The target was arsenate reductase from Flavobacteriaceae: MKKVLYLSTCNTCKRILSEVNTEGFELQDTKKTPASKEDIELLRQHVDSYEALINRRAQLWQKRGLKNQDLSEEDYKALLLEHYSFIKRPIFIDGNQVFIGNSKKVVEALKVHLGE

The starting design was a 93-residue minibinder: MKFKSPKEFFKYRLDRMEDIYPYAKQKFLYFKEKGIKISKEFQNLLDELDSILEDYEEVLRAGMDEKEFDALYDDFMKVFKKLNKIIKETKAQ

In silico complex, binder last:
Amino acid sequence: MKKVLYLSTCNTCKRILSEVNTEGFELQDTKKTPASKEDIELLRQHVDSYEALINRRAQLWQKRGLKNQDLSEEDYKALLLEHYSFIKRPIFIDGNQVFIGNSKKVVEALKVHLGE
Amino acid sequence: MKFKSPKEFFKYRLDRMEDIYPYAKQKFLYFKEKGIKISKEFQNLLDELDSILEDYEEVLRAGMDEKEFDALYDDFMKVFKKLNKIIKETKAQ
């Protein structure tokens, strides 16, 4: 599977997508087509928790005061399924390799992986 | 302030940075709502705060490199200082 989960209104997503060769990747705008349960379950196998997939900079995260709540893994999974803004972005899935988020370390690893 | 462990100290710093980002984002959205021209530099600095936070979260989760945590925190505060200067200058207009 070669897929990119991204958000079309996210400047960081646009910049990263412009810096790498996405040939052969299915580009999925999560605002139009949210990450599926299957996508989230696949990603969970590559991280230690559903919490690790959460975009803590989402406006809904701030508005609901979620930082100050004792959330379970079930709660984090429910958030990821509830709204496109809760998942980190972009996400590159290339077979058994996943690259999650916009950190400098992750983006550099992605570029190495793609031969950039 | 005293912390029981290095991990507790790094989590405290993360908590503070997580308050700063929404403050800066709120100012960006406020200026946009008022029709105030927002520079590309402001957007880039805001995106950089976002990226540094993700790096900090990953280092905290994966292991404890005090030198790397300090560098990321210092970078975050330097970026915020630049962003905050733009916020103040824009409000003074």

The site was rich in positive charge. Binder helix 2 lay against the target's loop residues R57, K88, N102 and S103, helix 1 reached R57, Q62 and K67, and helix 3 met K105. All structures and binding effects described here came from prediction rather than laboratory testing. Each step swapped residues in the working design, the best found up to that point.

## Step 1: P22H

P22, in binder helix 1, rested against the target's Q62. Set against the starting design, the P22H variant was a stronger predicted binder and became the working design. The histidine kept that contact, packed against target R57 and hydrogen-bonded to the R56 backbone, which proline could not do. This extra anchoring probably explained the gain.

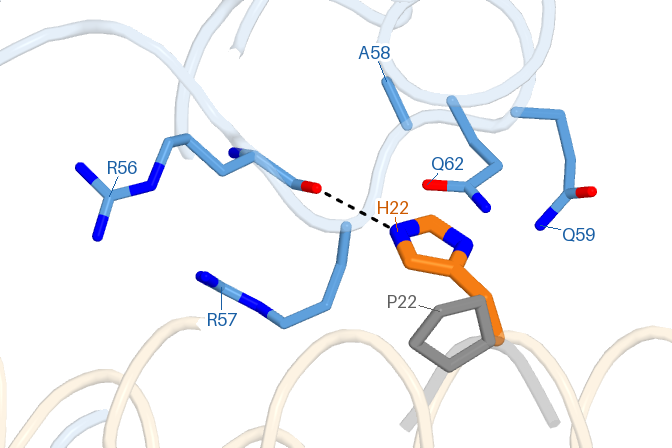
P22H beside target R56, R57 and Q62, with the old side chain gray, the new one orange and target residues blue. Dashes in these pictures mark polar contacts in a single prediction; the description keeps to bonds found in a majority of the models.

## Step 2: E58D and V59A

In helix 2, E58 only grazed target S103, and V59 target K105. According to the model, E58D with V59A increased binding, and both were kept. The aspartate brushed target K88, S103 and V106, the alanine made no lasting contact, and binder R61 settled against target A52. These small changes did not clearly explain the improvement.

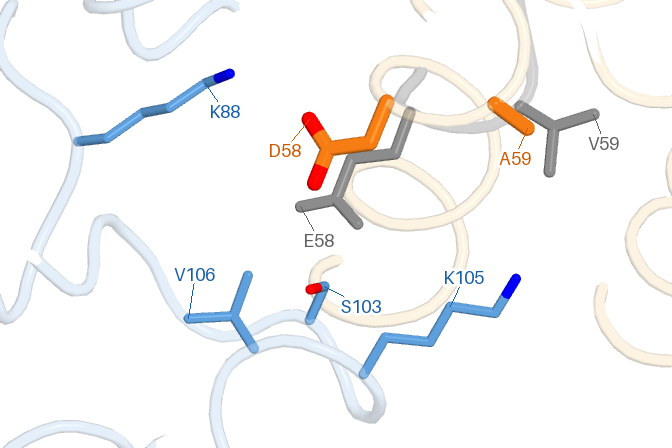
E58D and V59A near target K88, S103, K105 and V106.

## Step 3: E18D, N44K and A62K

E18, in helix 1, formed a salt bridge with target R56, while N44 and A62 in helix 2 had no stable contacts. Together, the swaps were a predicted gain for binding, and all were carried forward. Binder D18 bridged both R56 and R57, and neither lysine engaged the target. The double bridge may have helped, although no swap was tested alone.

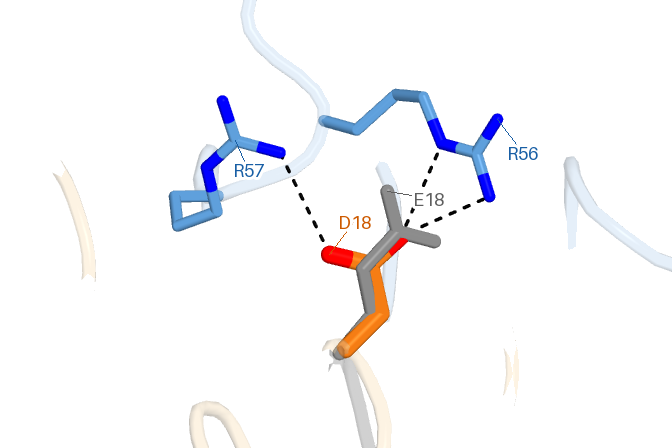
E18D with target R56 and R57.

## Step 4: D50T and E57L

Both helix 2 acids formed salt bridges with target R57, and E57 another with K88. Per the model, D50T with E57L sharply lowered affinity, so neither was kept. The threonine hydrogen-bonded to target N102 and the leucine packed against R56, but neutral side chains probably could not replace the lost charge pairs.

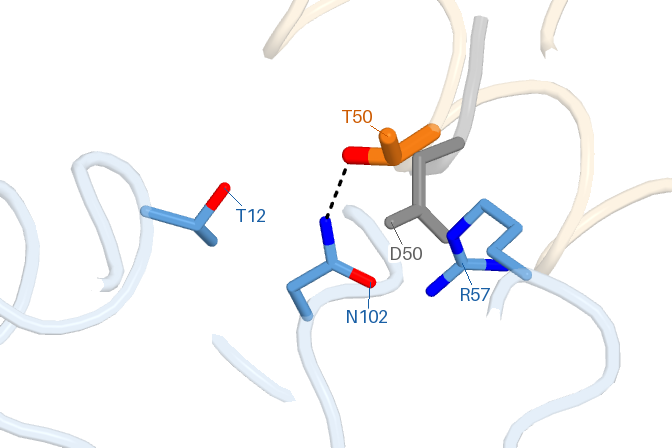
D50T near target T12, R57 and N102.

## Step 5: D47S

D47, in helix 2, hydrogen-bonded to target T12. As a variant of the working design, D47S was a much weaker predicted binder and was discarded. The serine bonded to target T12 and R15, yet binder D18 lost its bridge to R57 and H22 its bond to R56. The negative charge may have helped position the binder on this basic surface.

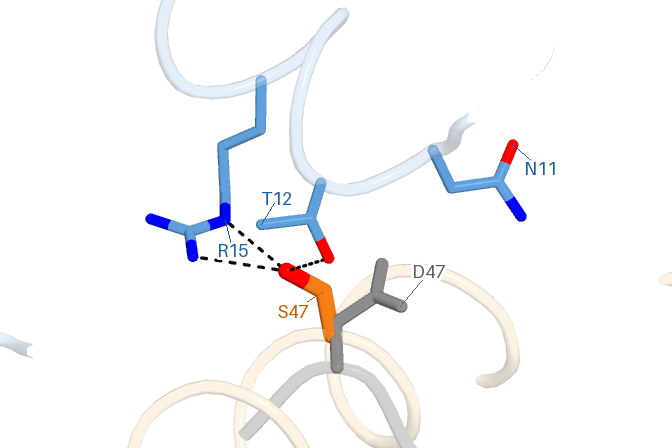
D47S beside target N11, T12 and R15.

## Step 6: D18N, L53K and E57V

Binder D18 paired with target R56 and R57, L53 lay against R57, and E57 paired with R57 and K88. When these swaps were tried, modelled binding dropped steeply, and they were rejected. The variant could not be placed reliably. Removing two acids and adding a lysine around one arginine plausibly turned attraction into repulsion.

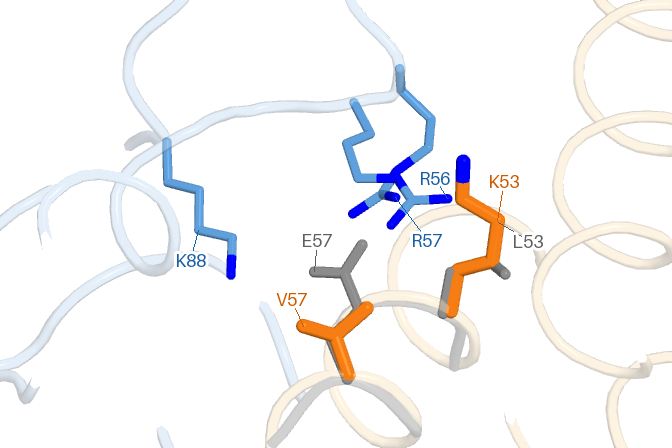
E57V and L53K, laid onto the earlier design's pose, near target R56, R57 and K88.

## Step 7: D50R

Binder D50 packed against target R57 and paired with its charge. Compared with the working design, the D50R variant was a far weaker predicted binder and was set aside. No dependable binding arrangement emerged, probably because this lone swap put one arginine against another.

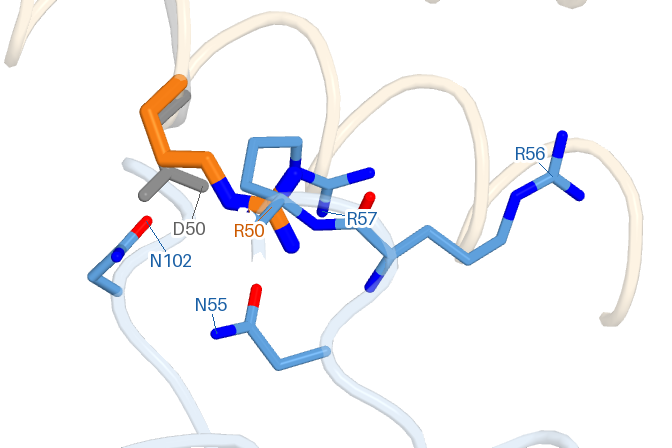
D50R, laid onto the earlier design's pose, near target N55, R56, R57 and N102.

## Step 8: H22K, L29Q and S51L

In helix 1, H22 touched target R56, R57 and Q62, and L29 touched Q59. S51, in helix 2, hydrogen-bonded to the backbone of target N102 and K104. According to the model, the three swaps greatly decreased binding, and none was retained. The binder's position was uncertain, but the lysine's charge and the loss of the serine hydroxyl were both plausible causes.

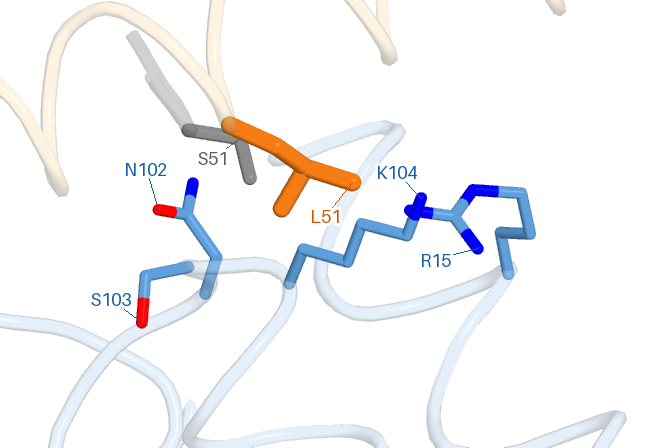
S51L near target R15, N102, S103 and K104.

## Step 9: L29I, E54G and R61Q

Binder L29 rested on target Q59, and R61 on A52, close to the like-charged K88. Binder E54 paired with target R57, packed against K88 and S103, and bonded to the N102 and S103 backbone. The combination was a large predicted loss for binding and was dropped. All three replacements made only glancing contact. Glycine removed the most interactions and can destabilize helices, making it the likeliest, though unproven, cause.

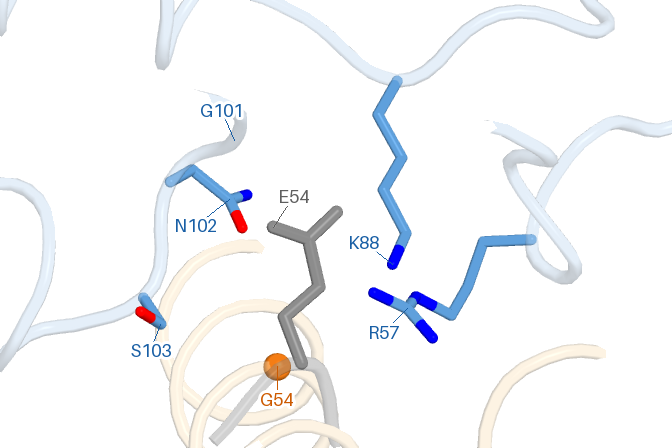
E54G near target R57, K88, N102 and S103.

## Step 10: S51Y

The small binder residue S51 bonded to the target backbone at N102 and K104. Per the model, S51Y lowered affinity markedly, and the serine stayed. Tyrosine packed against both residues without those bonds, and binder D55 lost its bond to the K105 backbone. The ring was probably too bulky for so close an approach.

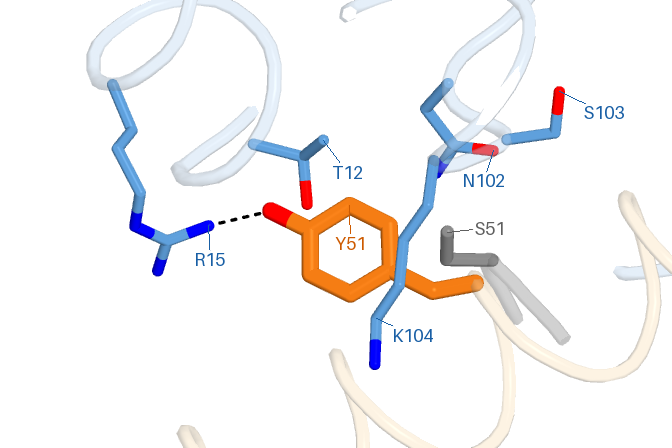
S51Y beside target N102, S103 and K104.

## Step 11: E54D

Binder E54 linked target R57 and K88 to the N102–S103 loop. The E54D variant was predicted to bind far more weakly than the working design and was not adopted. Aspartate kept the R57 bridge and the N102 bond but lost the K88 packing and the S103 backbone bond. With charge unchanged, reach appeared to be what mattered.

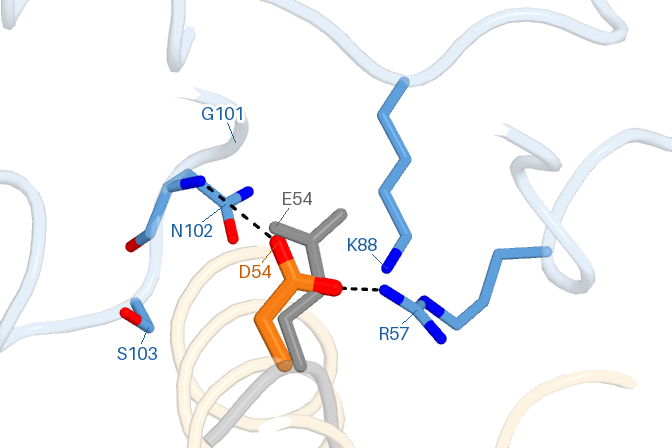
E54D with target R57, K88, N102 and S103.

## Step 12: D15P and E57H

D15, in helix 1, paired with target R56, and binder E57 with target R57 and K88. With both swaps, modelled binding fell heavily, and the working design stood. Proline merely skimmed target K67, and histidine lay against R56. The lost salt bridges, perhaps with a proline-distorted helix, probably accounted for the decline.

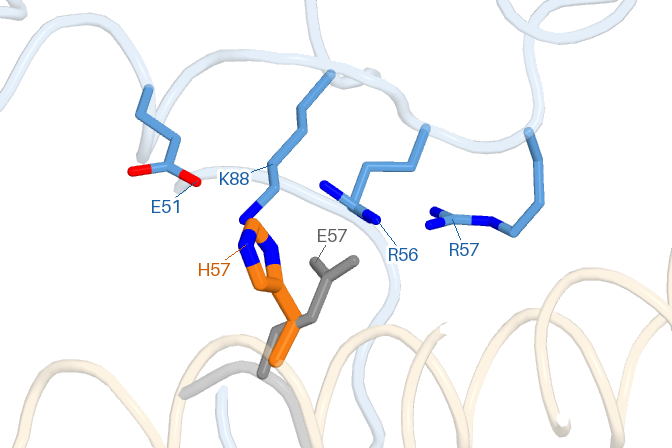
E57H near target E51, R56, R57 and K88.

## Step 13: L14M, Y21A and D47F

In helix 1, L14 had no persistent contact and Y21 lay against target R57, while D47 in helix 2 bonded to target T12. Set against the working design, this variant was a much weaker predicted binder and was abandoned. Methionine grazed target R56, alanine scarcely reached R57, and phenylalanine packed against T12, R15 and I16. As with D47S, binder D18 and H22 lost contacts, again suggesting a role for the acid, although Y21A may also have contributed.

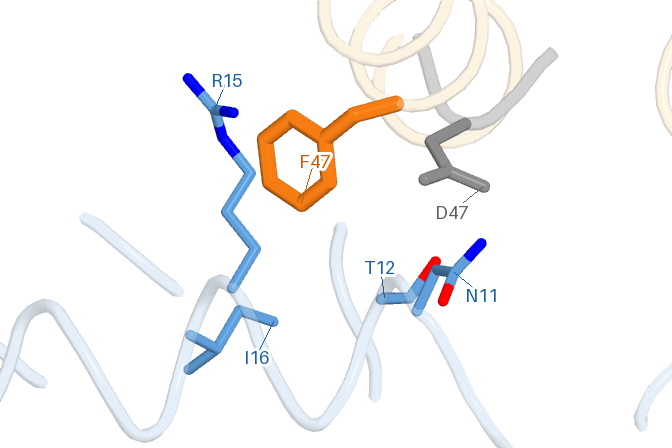
D47F near target N11, T12, R15 and I16.

## Step 14: L29Q, D50Y and E68K

Binder L29 touched target Q59, D50 paired with R57, and E68 in helix 3 paired with K105. According to the model, these swaps decreased binding substantially, and none was kept. Glutamine hardly met Q59, and lysine made no steady contact. Tyrosine bonded to target N55 and packed against R57 and N102, but binder E54 lost its R57 bridge. Added packing apparently could not offset the missing charge pairs.

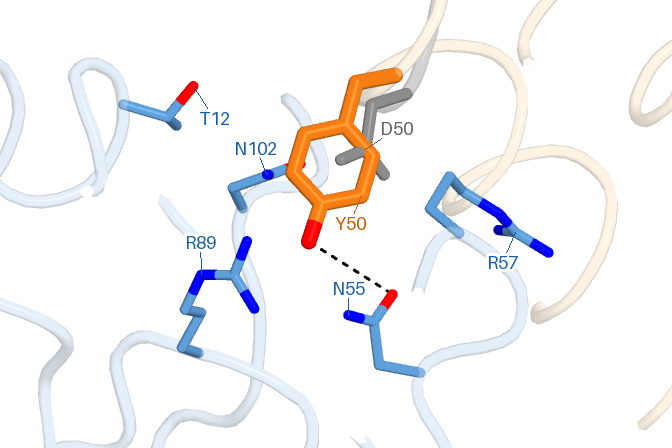
D50Y near target N55, R57 and N102.

## Step 15: L14S, H22W and D50R

Binder L14 had no stable partner, H22 bonded to the target's R56 backbone, and D50 paired with R57. The set was a major predicted loss for binding and was rejected. Serine stayed unengaged, while tryptophan packed against target R57, Q59 and Q62, bonding to Q62 instead of R56. The arginine approached target R89, a like charge. Since D50R alone had been costly, the tryptophan's effect remained unclear.

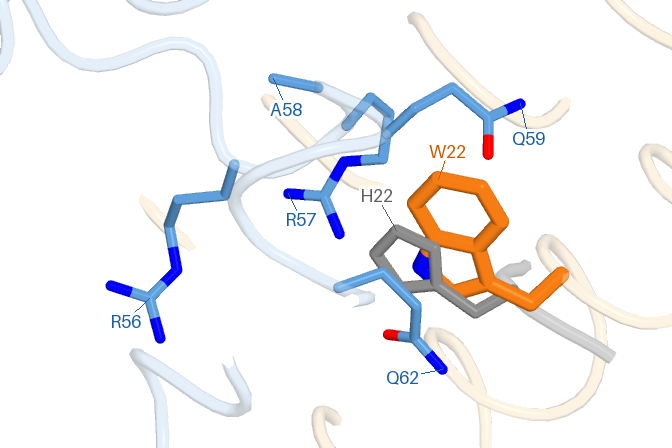
H22W beside target R56, R57, Q59 and Q62.

## Step 16: L29N, D50K and R61E

Binder L29 lay on target Q59, D50 paired with R57, and R61 rested on A52 near K88. Per the model, the swaps lowered affinity severely, and they were discarded. Asparagine bonded to target Q59 and glutamate paired with K88, but lysine sat near R89, and binder S51 and E54 lost their N102 backbone bonds. Charge reversal at position 50 probably outweighed the new contacts.

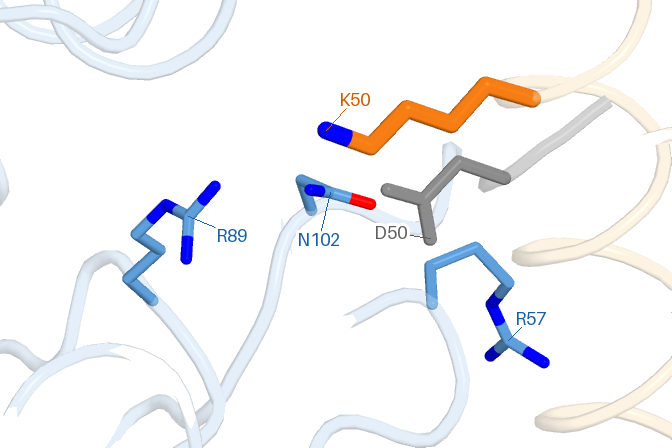
D50K near target R57, R89 and N102.

## What the target favored

The best design came from step 3 and carried E18D, P22H, N44K, E58D, V59A and A62K. It had a confidently modelled interface and far stronger predicted binding than the starting design.

Its sequence was: MKFKSPKEFFKYRLDRMDDIYHYAKQKFLYFKEKGIKISKEFQKLLDELDSILEDYEDALRKGMDEKEFDALYDDFMKVFKKLNKIIKETKAQ

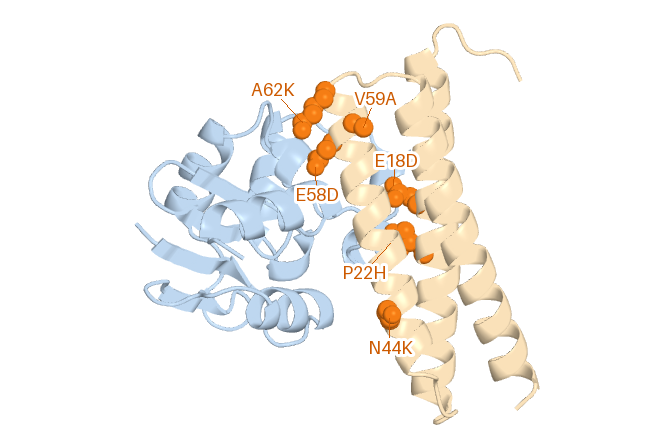
The final complex, with the target pale blue, the binder pale orange and side chains that differ from the start as orange spheres.

The predictions favored an acidic binder face centered on target R57. Binder D18, D50, E54 and E57 paired with that arginine, while Y21, H22 and L53 packed around it. At the margins, binder D15, D19 and E68 met target R56, K67 and K105, respectively.

Shape mattered alongside charge. Single swaps supported histidine over proline at binder position 22, aspartate at 47 and 50, a small serine at 51, and the full reach of glutamate at 54. Binder S51, E54 and the untested D55 held the target backbone from N102 to K105. Support for the acids at 15, 18 and 57 came only from combined swaps.

The predictions argued against positive charge near target R57, bulk at binder position 51, shortening E54, and trading interface acids for neutral side chains, even ones that made new contacts.